The site on this DUF86 domain-containing protein posed a problem of mixed charge. Its helices and loops placed lysines and arginines among glutamates and aspartates, with few nonpolar side chains between them, so a binder had to meet both kinds of charge on a surface that water solvates well.

The target sequence was: MDENRVLRIIDKIDKYLDELNSIIPKTYDEYEISISYKRACERLLQISLESVLDICNLLISSLKLGLPSDEEDGFKKLAAKKIISEKMRLKLIEMKKMRNVLVHRYGEIKDAEVYDSLTENLEDFETFKEEILKFLKRK

The starting binder was an antibody Fv: VH: QITLKESGPTLVKPTQTLTLTCTFSGFSLARGGVGVSWIRQPPGKALEWLASIWSINLNLYNPSLKSRLTVTKDTSKNQVVLTMTNMDPVDTATYYCAREKKPSFDYWGQGTLVTVSS VL: DIQMTQSPSSLSTSVGDRVTITCRASQDIADYLAWYQQKPGKAPKLLIYDADTLESGVASRFSGSGSGTDFTFTISSLQPEDVATYFCQQGFSESDTFGQGTKLEIK

A model of the two together, with the target as the first chain:
């Protein structure tokens, strides 16, 4: 079990979320006019989402849950082992979709969708962290 | 201060459609990490979860009632609406809306008794 | 559906007594278990979540324990204001389910 590696990734997520909370503009109008803040928020959101997925992949590998056929199958394996709830499994699917939107930014990224995700997903990171920490404490 | 309040008819005839509105304040469904759920309690009986709706456009329904339930939200008005079709006297209950944050319900409305009778 | 079975269905005891209520899940729910207090004519009030974590503002005489399928709720010293019905709830699955309740009364 790579508990220390999981905890280090959680510390990264906490740092990224602190940075995001310090820079997210209070309104969409403020967000839209600042290219610097848009790029910073997009990047911080992307690496936070990737860190969540990294924890998932690390747990699947270190607990030998079997090679998943895709990312969503990986989330199913985590829920089947009670590492996360089935509700969190569904939330992770939505997080994966947002990560994929951010990765494909050579297509048209709608600034409003990114700003909505910044406000909609920040507390979901905390819930995910709490479920992982509860699992680690049970072990 | 977080509050939720249920509104809608208190008397419904069999076969009619029930529409209930949950109006809440002190939090938003535009923010992540929370959902709003509908839970009912027949007089003197156990609580039964009906439906949940989340900021991330995730709608969940009790499988035994799914064909009769629809839940929608209007985040600008801080409202969630439950629609339940083909009401029957066995559906007589107090209907609650509640906030779900951790897989638990930390704030509840006062509830509204809906009686289904002719 | 994950069925939640509470025991006992009712309990009558004295002020100052230790009260124990159990809840059993039909399948493993890890620690995704909450306890609620409901007084007549009122909405339920969350007391404990994650099986053993006290909700903010809840008196320390309330506690919870357990993991997997077997859970216990305890009032260390019963007070008159604790007369209520108590419910467990699992939050692991997509469908939340509640226990049938335990009615607590004072002798």
């Amino acid at each position: 079990m790579d508990e220390n590696r999981v905890l280090r990734i959680i510390d990264k997520i906490d740092k990224y979320l602190d940075e995001l909370n310090s820079i997210i503009p209070k309104t969409y109008d403020e967000y839209e006019i600042s290219i610097s803040y848009k790029r910073a928020c997009e990047r911080l959101l992307q690496i936070s989402l990737e860190s969540v997925l990294d924890i998932c992949n690390l747990l699947i590998s270190s607990l030998k849950l079997g090679l998943p056929s895709d990312e969503e199958d990986g989330f199913k394996k985590l829920a089947a082992k009670k590492i996360i709830s089935e509700k969190m499994r569904l939330k992770l699917i939505e997080m994966k979709k947002m990560r994929n939107v951010l990765v494909h930014r050579y297509g048209e990224i709608k600034d409003a969708e990114v700003y909505d995700s910044l406000t909609e997903n920040l507390e979901d990171f905390e819930t995910f962290k709490e479920e992982i920490l509860k699992f680690l404490k049970r072990k | 201060q977080i509050t939720l309040k249920e509104s809608g008819p208190t008397l419904v005839k069999p076969t009619q459609t029930l529409t209930l509105t949950c109006t809440f304040s002190g939090f938003s469904l535009a923010r992540g990490g929370v959902g709003v759920s509908w839970i009912r309690q027949p007089p003197g009986k156990a609580l039964e979860w009906l439906a949940s709706i989340w900021s991330i456009n995730l709608n969940l329904y009790n499988p035994s009632l799914k064909s009769r339930l629809t839940v929608t939200k209007d985040t600008s008005k801080n409202q969630v609406v439950l629609t339940m079709t083909n009401m029957d006297p066995v559906d007589t209950a107090t209907y609650y809306c509640a906030r779900e944050k951790k897989p638990s319900f930390d704030y509840w409305g006062q509830g509204t008794l809906v009686t289904v009778s002719s | 559906d994950i069925q939640m079975t509470q025991s006992p269905s009712s309990l009558s005891t004295s002020v100052g007594d230790r009260v124990t209520i159990t809840c059993r899940a039909s399948q493993d729910i890890a620690d995704y278990l909450a306890w609620y207090q409901q007084k007549p004519g009122k909405a339920p009030k969350l007391l404990i979540y994650d099986a053993d974590t006290l909700e903010s503002g809840v008196a320390s005489r309330f506690s919870g324990s357990g993991s997997g399928t077997d859970f216990t709720f305890t009032i260390s010293s019963l007070q008159p204001e604790d007369v209520a019905t108590y419910f467990c709830q699992q939050g692991f699955s997509e469908s939340d389910t509640f226990g049938q309740g335990t009615k607590l009364e004072i002798k």

All structures and outcomes described here were predicted by computation, and none was tested experimentally. Binder residues carry the prefix H: for the heavy chain or L: for the light chain, and unprefixed residues belong to the target. Numbering is sequential along each chain. Each mutant was made from, and compared with, the best design so far, called the reference, which at first was the starting Fv.

L:F92K replaced a CDR-L3 phenylalanine that lay against target K82, S85 and E86 and shared a backbone hydrogen bond with E86. Once this mutation was made, the binder was predicted to grip the target far more loosely than the reference did. No reliable binding arrangement emerged, and the mutation was dropped. Although lysine might have paired with E86, it probably could not replace the ring's broad surface, and its charge may have been repelled by K82.

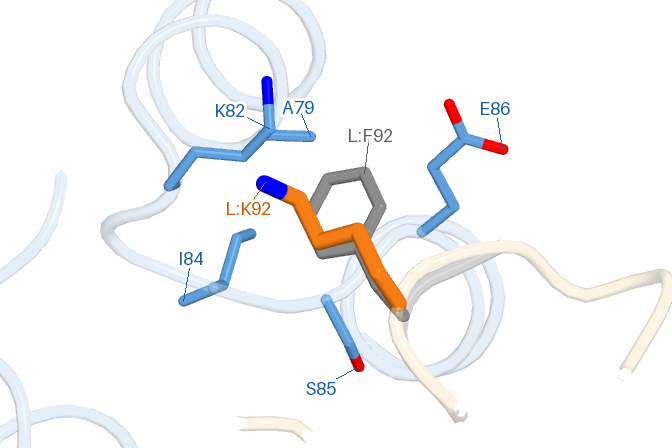
L:F92K is laid onto the earlier design's pose, with the old side chain gray, the new one orange and target residues, including K82, S85 and E86, blue. Here and below, any dashes link polar atoms that lie close in one sampled model; only those that persist from model to model count as bonds in the text.

H:G32E added an acidic side chain to a CDR-H1 glycine whose backbone hydrogen-bonded to that of target E120. Edited this way, the binder was expected to bind much less strongly. The mutant could not be placed with confidence, and glycine stayed. A glutamate would plausibly have crowded this close backbone approach while bringing negative charge toward E120, E123 and D124.

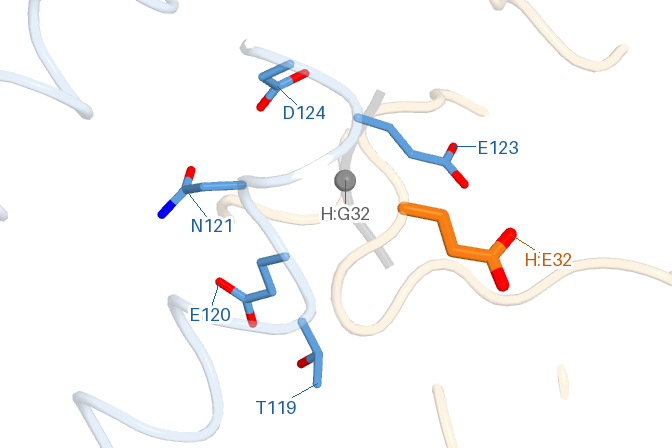
H:G32E is superimposed on the earlier design's pose beside target E120, E123 and D124.

L:D96G removed a CDR-L3 aspartate that formed a salt bridge with target K87. When binding was computed for this mutant, the result was a large loss relative to the reference. The complex had no well-defined geometry. Losing the charge pair was the simplest explanation, although glycine may also have made the loop more flexible.

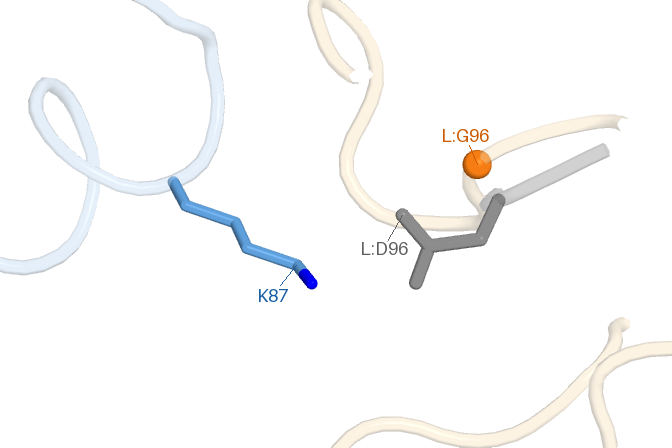
L:D96G is shown with target K87.

L:E94W changed a CDR-L3 glutamate that paired with target R89 and rested on L90, but also sat near the like charge of E86. Benchmarked against the reference, the mutant ranked far lower for predicted binding. Its contacts could not be assigned reliably. Any relief from repulsion by E86 was apparently outweighed by the loss of the R89 salt bridge, the bulk of the indole, or both.

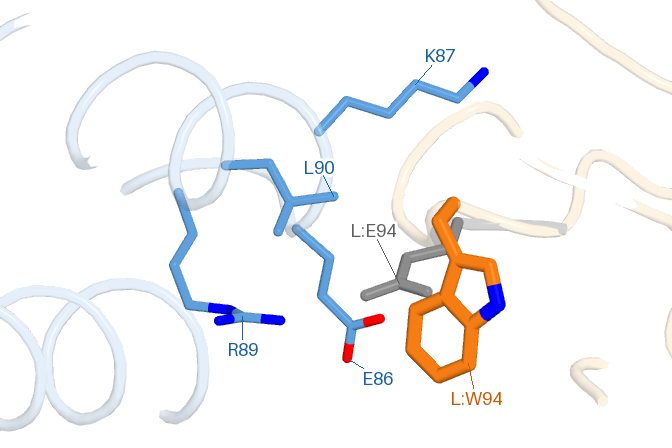
L:E94W is overlaid on the earlier design's pose near target E86, K87, R89 and L90.

H:K102H altered a CDR-H3 lysine that only grazed target E130. With histidine in place, the binder was predicted to hold the target about as tightly as the reference did. H:H102 hydrogen-bonded to S85 and E131 and leaned against K87. These contacts may only have repaid the cost of taking polar groups out of water, and the mutation was not carried forward.

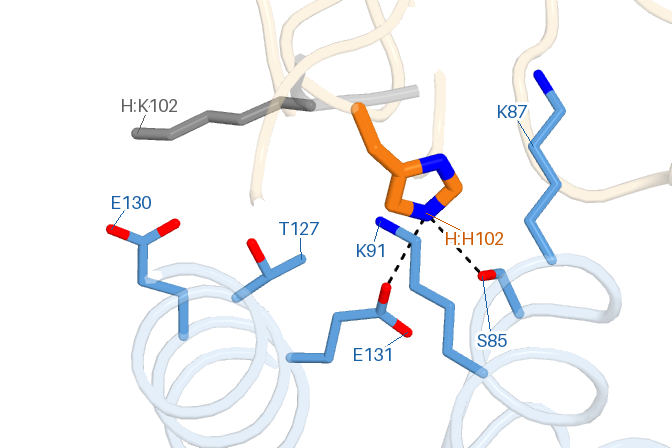
H:K102H is shown among target S85, K87, E130 and E131.

H:W54Q exchanged a CDR-H2 tryptophan that lay against target K91 for a smaller, polar residue. With this mutation, the binder was expected to bind more strongly, and the mutant became the reference. H:Q54 made only marginal contact with K91, but other residues shifted. H:A30 and H:R31 gained backbone-to-backbone hydrogen bonds with E120 and E123, respectively, while H:I56 left K91 and gained contact with E120. Removing the bulky ring probably let CDR-H1 settle closer to the target, so the benefit appeared to be indirect.

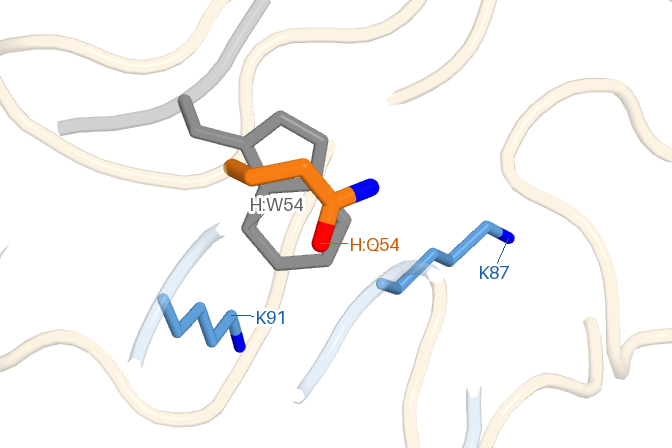
H:W54Q is shown beside target K87 and K91.

L:F92V put a small, branched hydrocarbon in place of the ring that covered target K82, S85 and E86. Modelled binding showed a large loss relative to the reference, which now carried H:W54Q. No dependable complex was obtained. Since valine added no charge, the result suggested that this position needed the size and shape of phenylalanine, and that nonpolar character alone was insufficient.

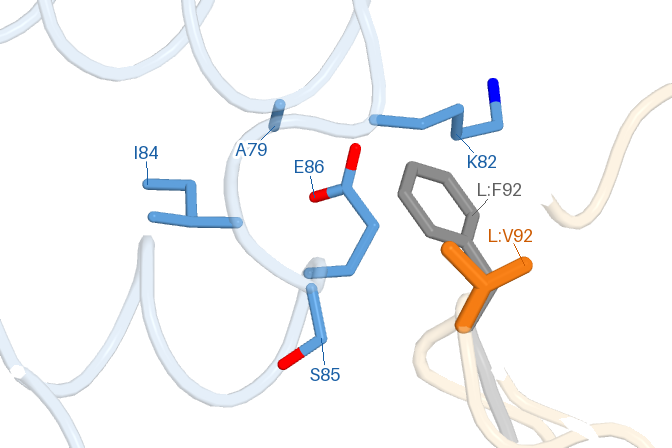
L:F92V is shown with target A79, K82, I84, S85 and E86.

L:I29Q placed an amide at a CDR-L1 isoleucine that just brushed target K82. Compared with the reference, the mutant ranked lower for predicted binding. Glutamine touched K82 just as lightly, so the contacts did not explain the difference. This residue often points inward in antibody light chains, and the isoleucine may have supported the loop from within.

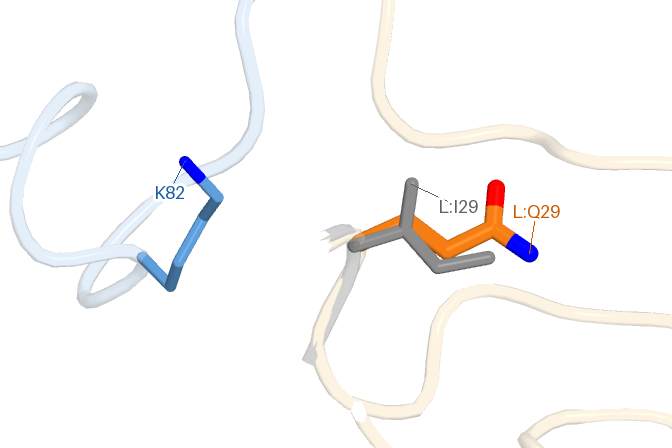
L:I29Q is shown near target K82.

H:E100R reversed the charge of a CDR-H3 glutamate that lay alongside target K87 and formed a salt bridge with it. After this change, the binder's predicted grip was far looser than that of the reference. Its position on the target became uncertain. Arginine presumably turned attraction into repulsion at the same lysine that L:D96 engaged.

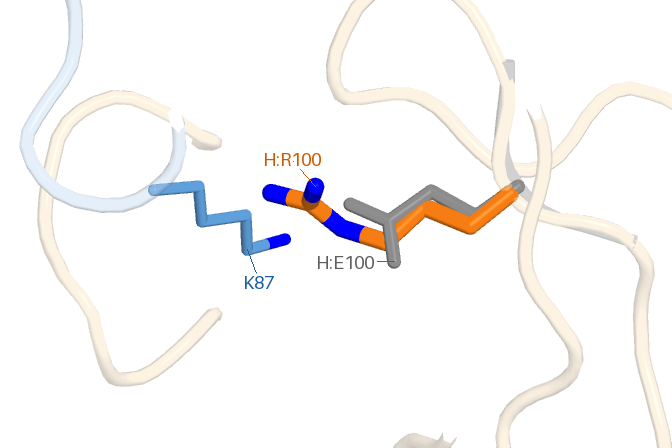
H:E100R is laid onto the earlier design's pose next to target K87.

L:Y32W enlarged a CDR-L1 tyrosine that contacted target S85, E131 and K134 and hydrogen-bonded to E131 and the S85 backbone. So edited, the binder was predicted to bind more strongly, and L:Y32W joined H:W54Q in the reference. The tryptophan gave up those hydrogen bonds but kept the packing and extended it to K82 and I84, while L:D50 ceased to pack against K134. Wider coverage of the isoleucine and the hydrocarbon stems of the lysines was probably worth more than hydrogen bonds for which water could compete.

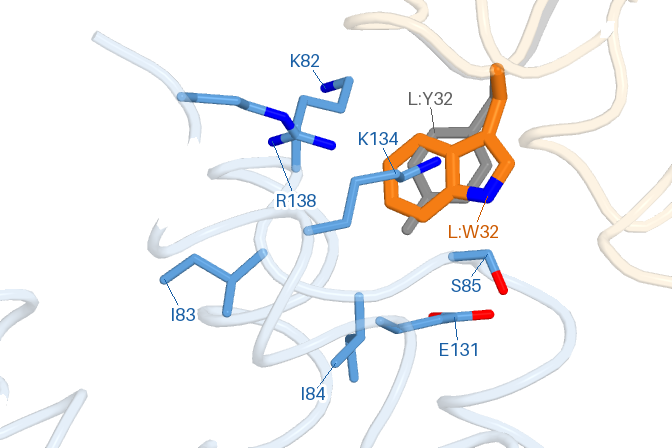
L:Y32W is shown among target K82, I84, S85, E131 and K134.

H:L60Q substituted glutamine for a CDR-H2 leucine that, in the reference, rested against target K87. When binding was modelled, the result was a loss, and leucine was retained. H:Q60 only skimmed K87 and L90. The leucine had likely offered the lysine's methylene chain a nonpolar surface that an amide could not match.

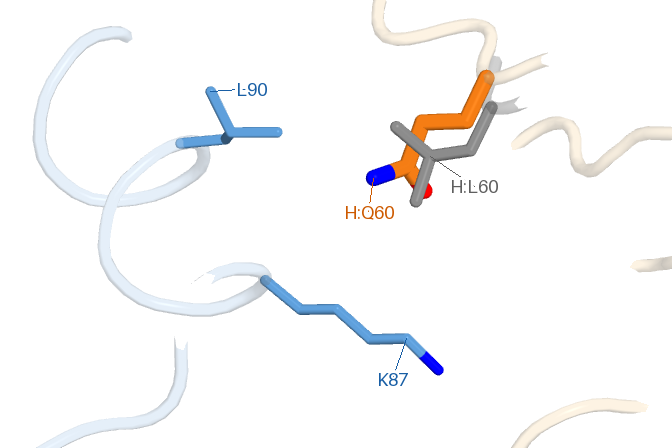
H:L60Q is shown with target K87 and L90.

L:F92K was then made in the background of H:W54Q/L:Y32W, where the phenylalanine still met target K82, S85 and E86. Against this reference, the mutant ranked far lower for computed binding. Again, no trustworthy pose was found. The retained mutations had evidently not made the phenyl ring dispensable, even though L:W32 now covered some of the same target residues.

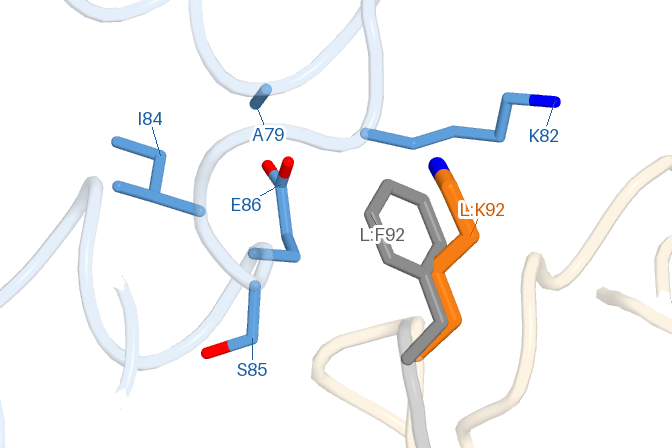
L:F92K is shown beside target K82, I84, S85 and E86.

L:I29D introduced a negative charge at the CDR-L1 isoleucine that lay just within reach of target K82. Once it was made, the binder was expected to hold the target more loosely than the reference did. L:D29 had no persistent target contact. L:D28 and L:D31 gained backbone hydrogen bonds to K82 and K134, respectively, but L:A30 lost its contact with K82, and L:D31 lost both its packing and its salt bridge with K134. Together with L:I29Q, this rearrangement suggested that a polar residue here disturbed the loop shape that presented its neighbours.

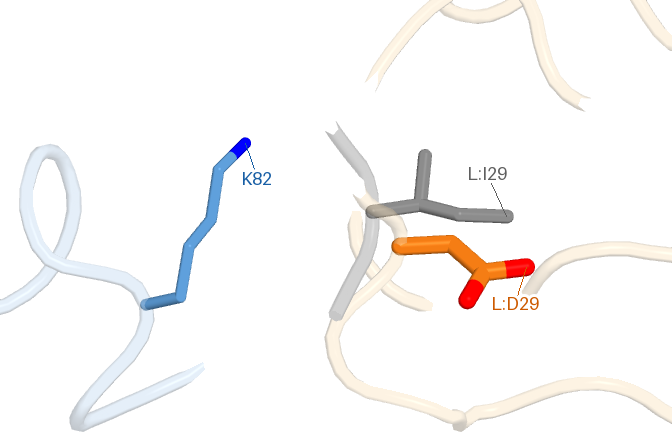
L:I29D is shown with target K82.

H:E100Y set a neutral aromatic residue in place of the glutamate paired with target K87. With this mutation, the binder was predicted to bind about as strongly, and the reference was unchanged. H:Y100 hydrogen-bonded to K87 and lay against it, which apparently compensated for the salt bridge. Read alongside H:E100R, this implied that the position needed a compatible partner for lysine, though not necessarily an acid.

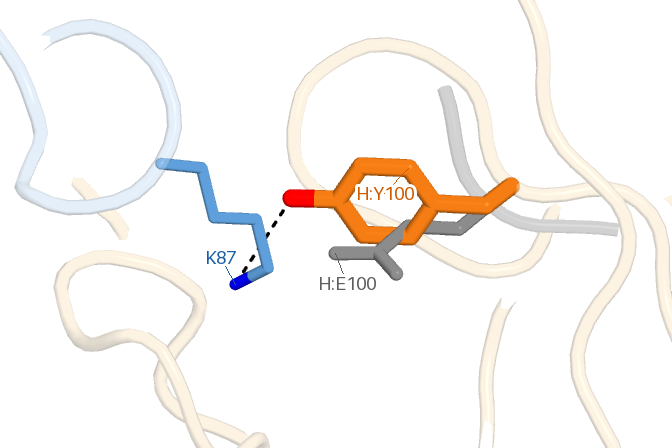
H:E100Y is shown next to target K87.

The best design overall was H:W54Q/L:Y32W, which ranked far above the starting Fv for predicted binding and had a confidently modelled interface.

Its sequence was: VH: QITLKESGPTLVKPTQTLTLTCTFSGFSLARGGVGVSWIRQPPGKALEWLASIQSINLNLYNPSLKSRLTVTKDTSKNQVVLTMTNMDPVDTATYYCAREKKPSFDYWGQGTLVTVSS VL: DIQMTQSPSSLSTSVGDRVTITCRASQDIADWLAWYQQKPGKAPKLLIYDADTLESGVASRFSGSGSGTDFTFTISSLQPEDVATYFCQQGFSESDTFGQGTKLEIK

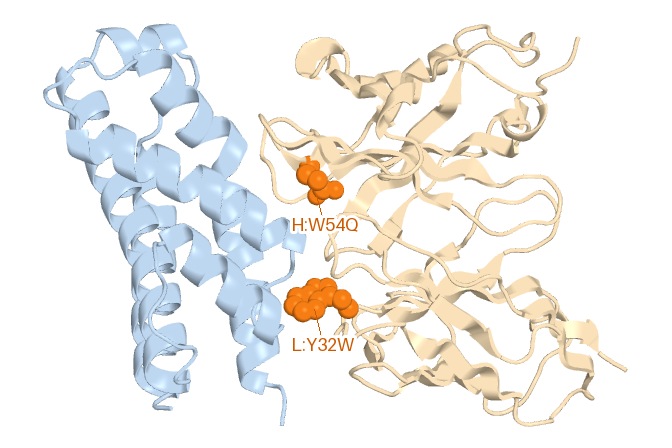
The whole final complex is shown with the target pale blue, the binder pale orange and the side chains changed by H:W54Q/L:Y32W as orange spheres.

Overall, the predictions favored a binder that met both the charged tips and the nonpolar stems of the target's basic residues. In the final model, K87 paired with L:D96 and H:E100 and was flanked by H:L60 and H:Q54. An acid was preferred at L:96, leucine at H:60, and either glutamate or tyrosine at H:100. L:E94 supplied an acid for R89, while L:D31 paired with K134 and R138 and L:D50 with K134, although neither of these last two aspartates was varied. The target stretch from K82 to E86 favored large aromatic rings, with phenylalanine at L:92 and tryptophan at L:32. The acidic stretch from E120 to D124 was engaged through the CDR-H1 backbone, apparently helped by glycine at H:32 and by glutamine in place of tryptophan at H:54. The predictions weighed against removing the ring at L:92, trading the CDR-L3 acids for glycine or tryptophan, placing like charges opposite K87 or the acidic stretch, and making L:I29 or H:L60 polar.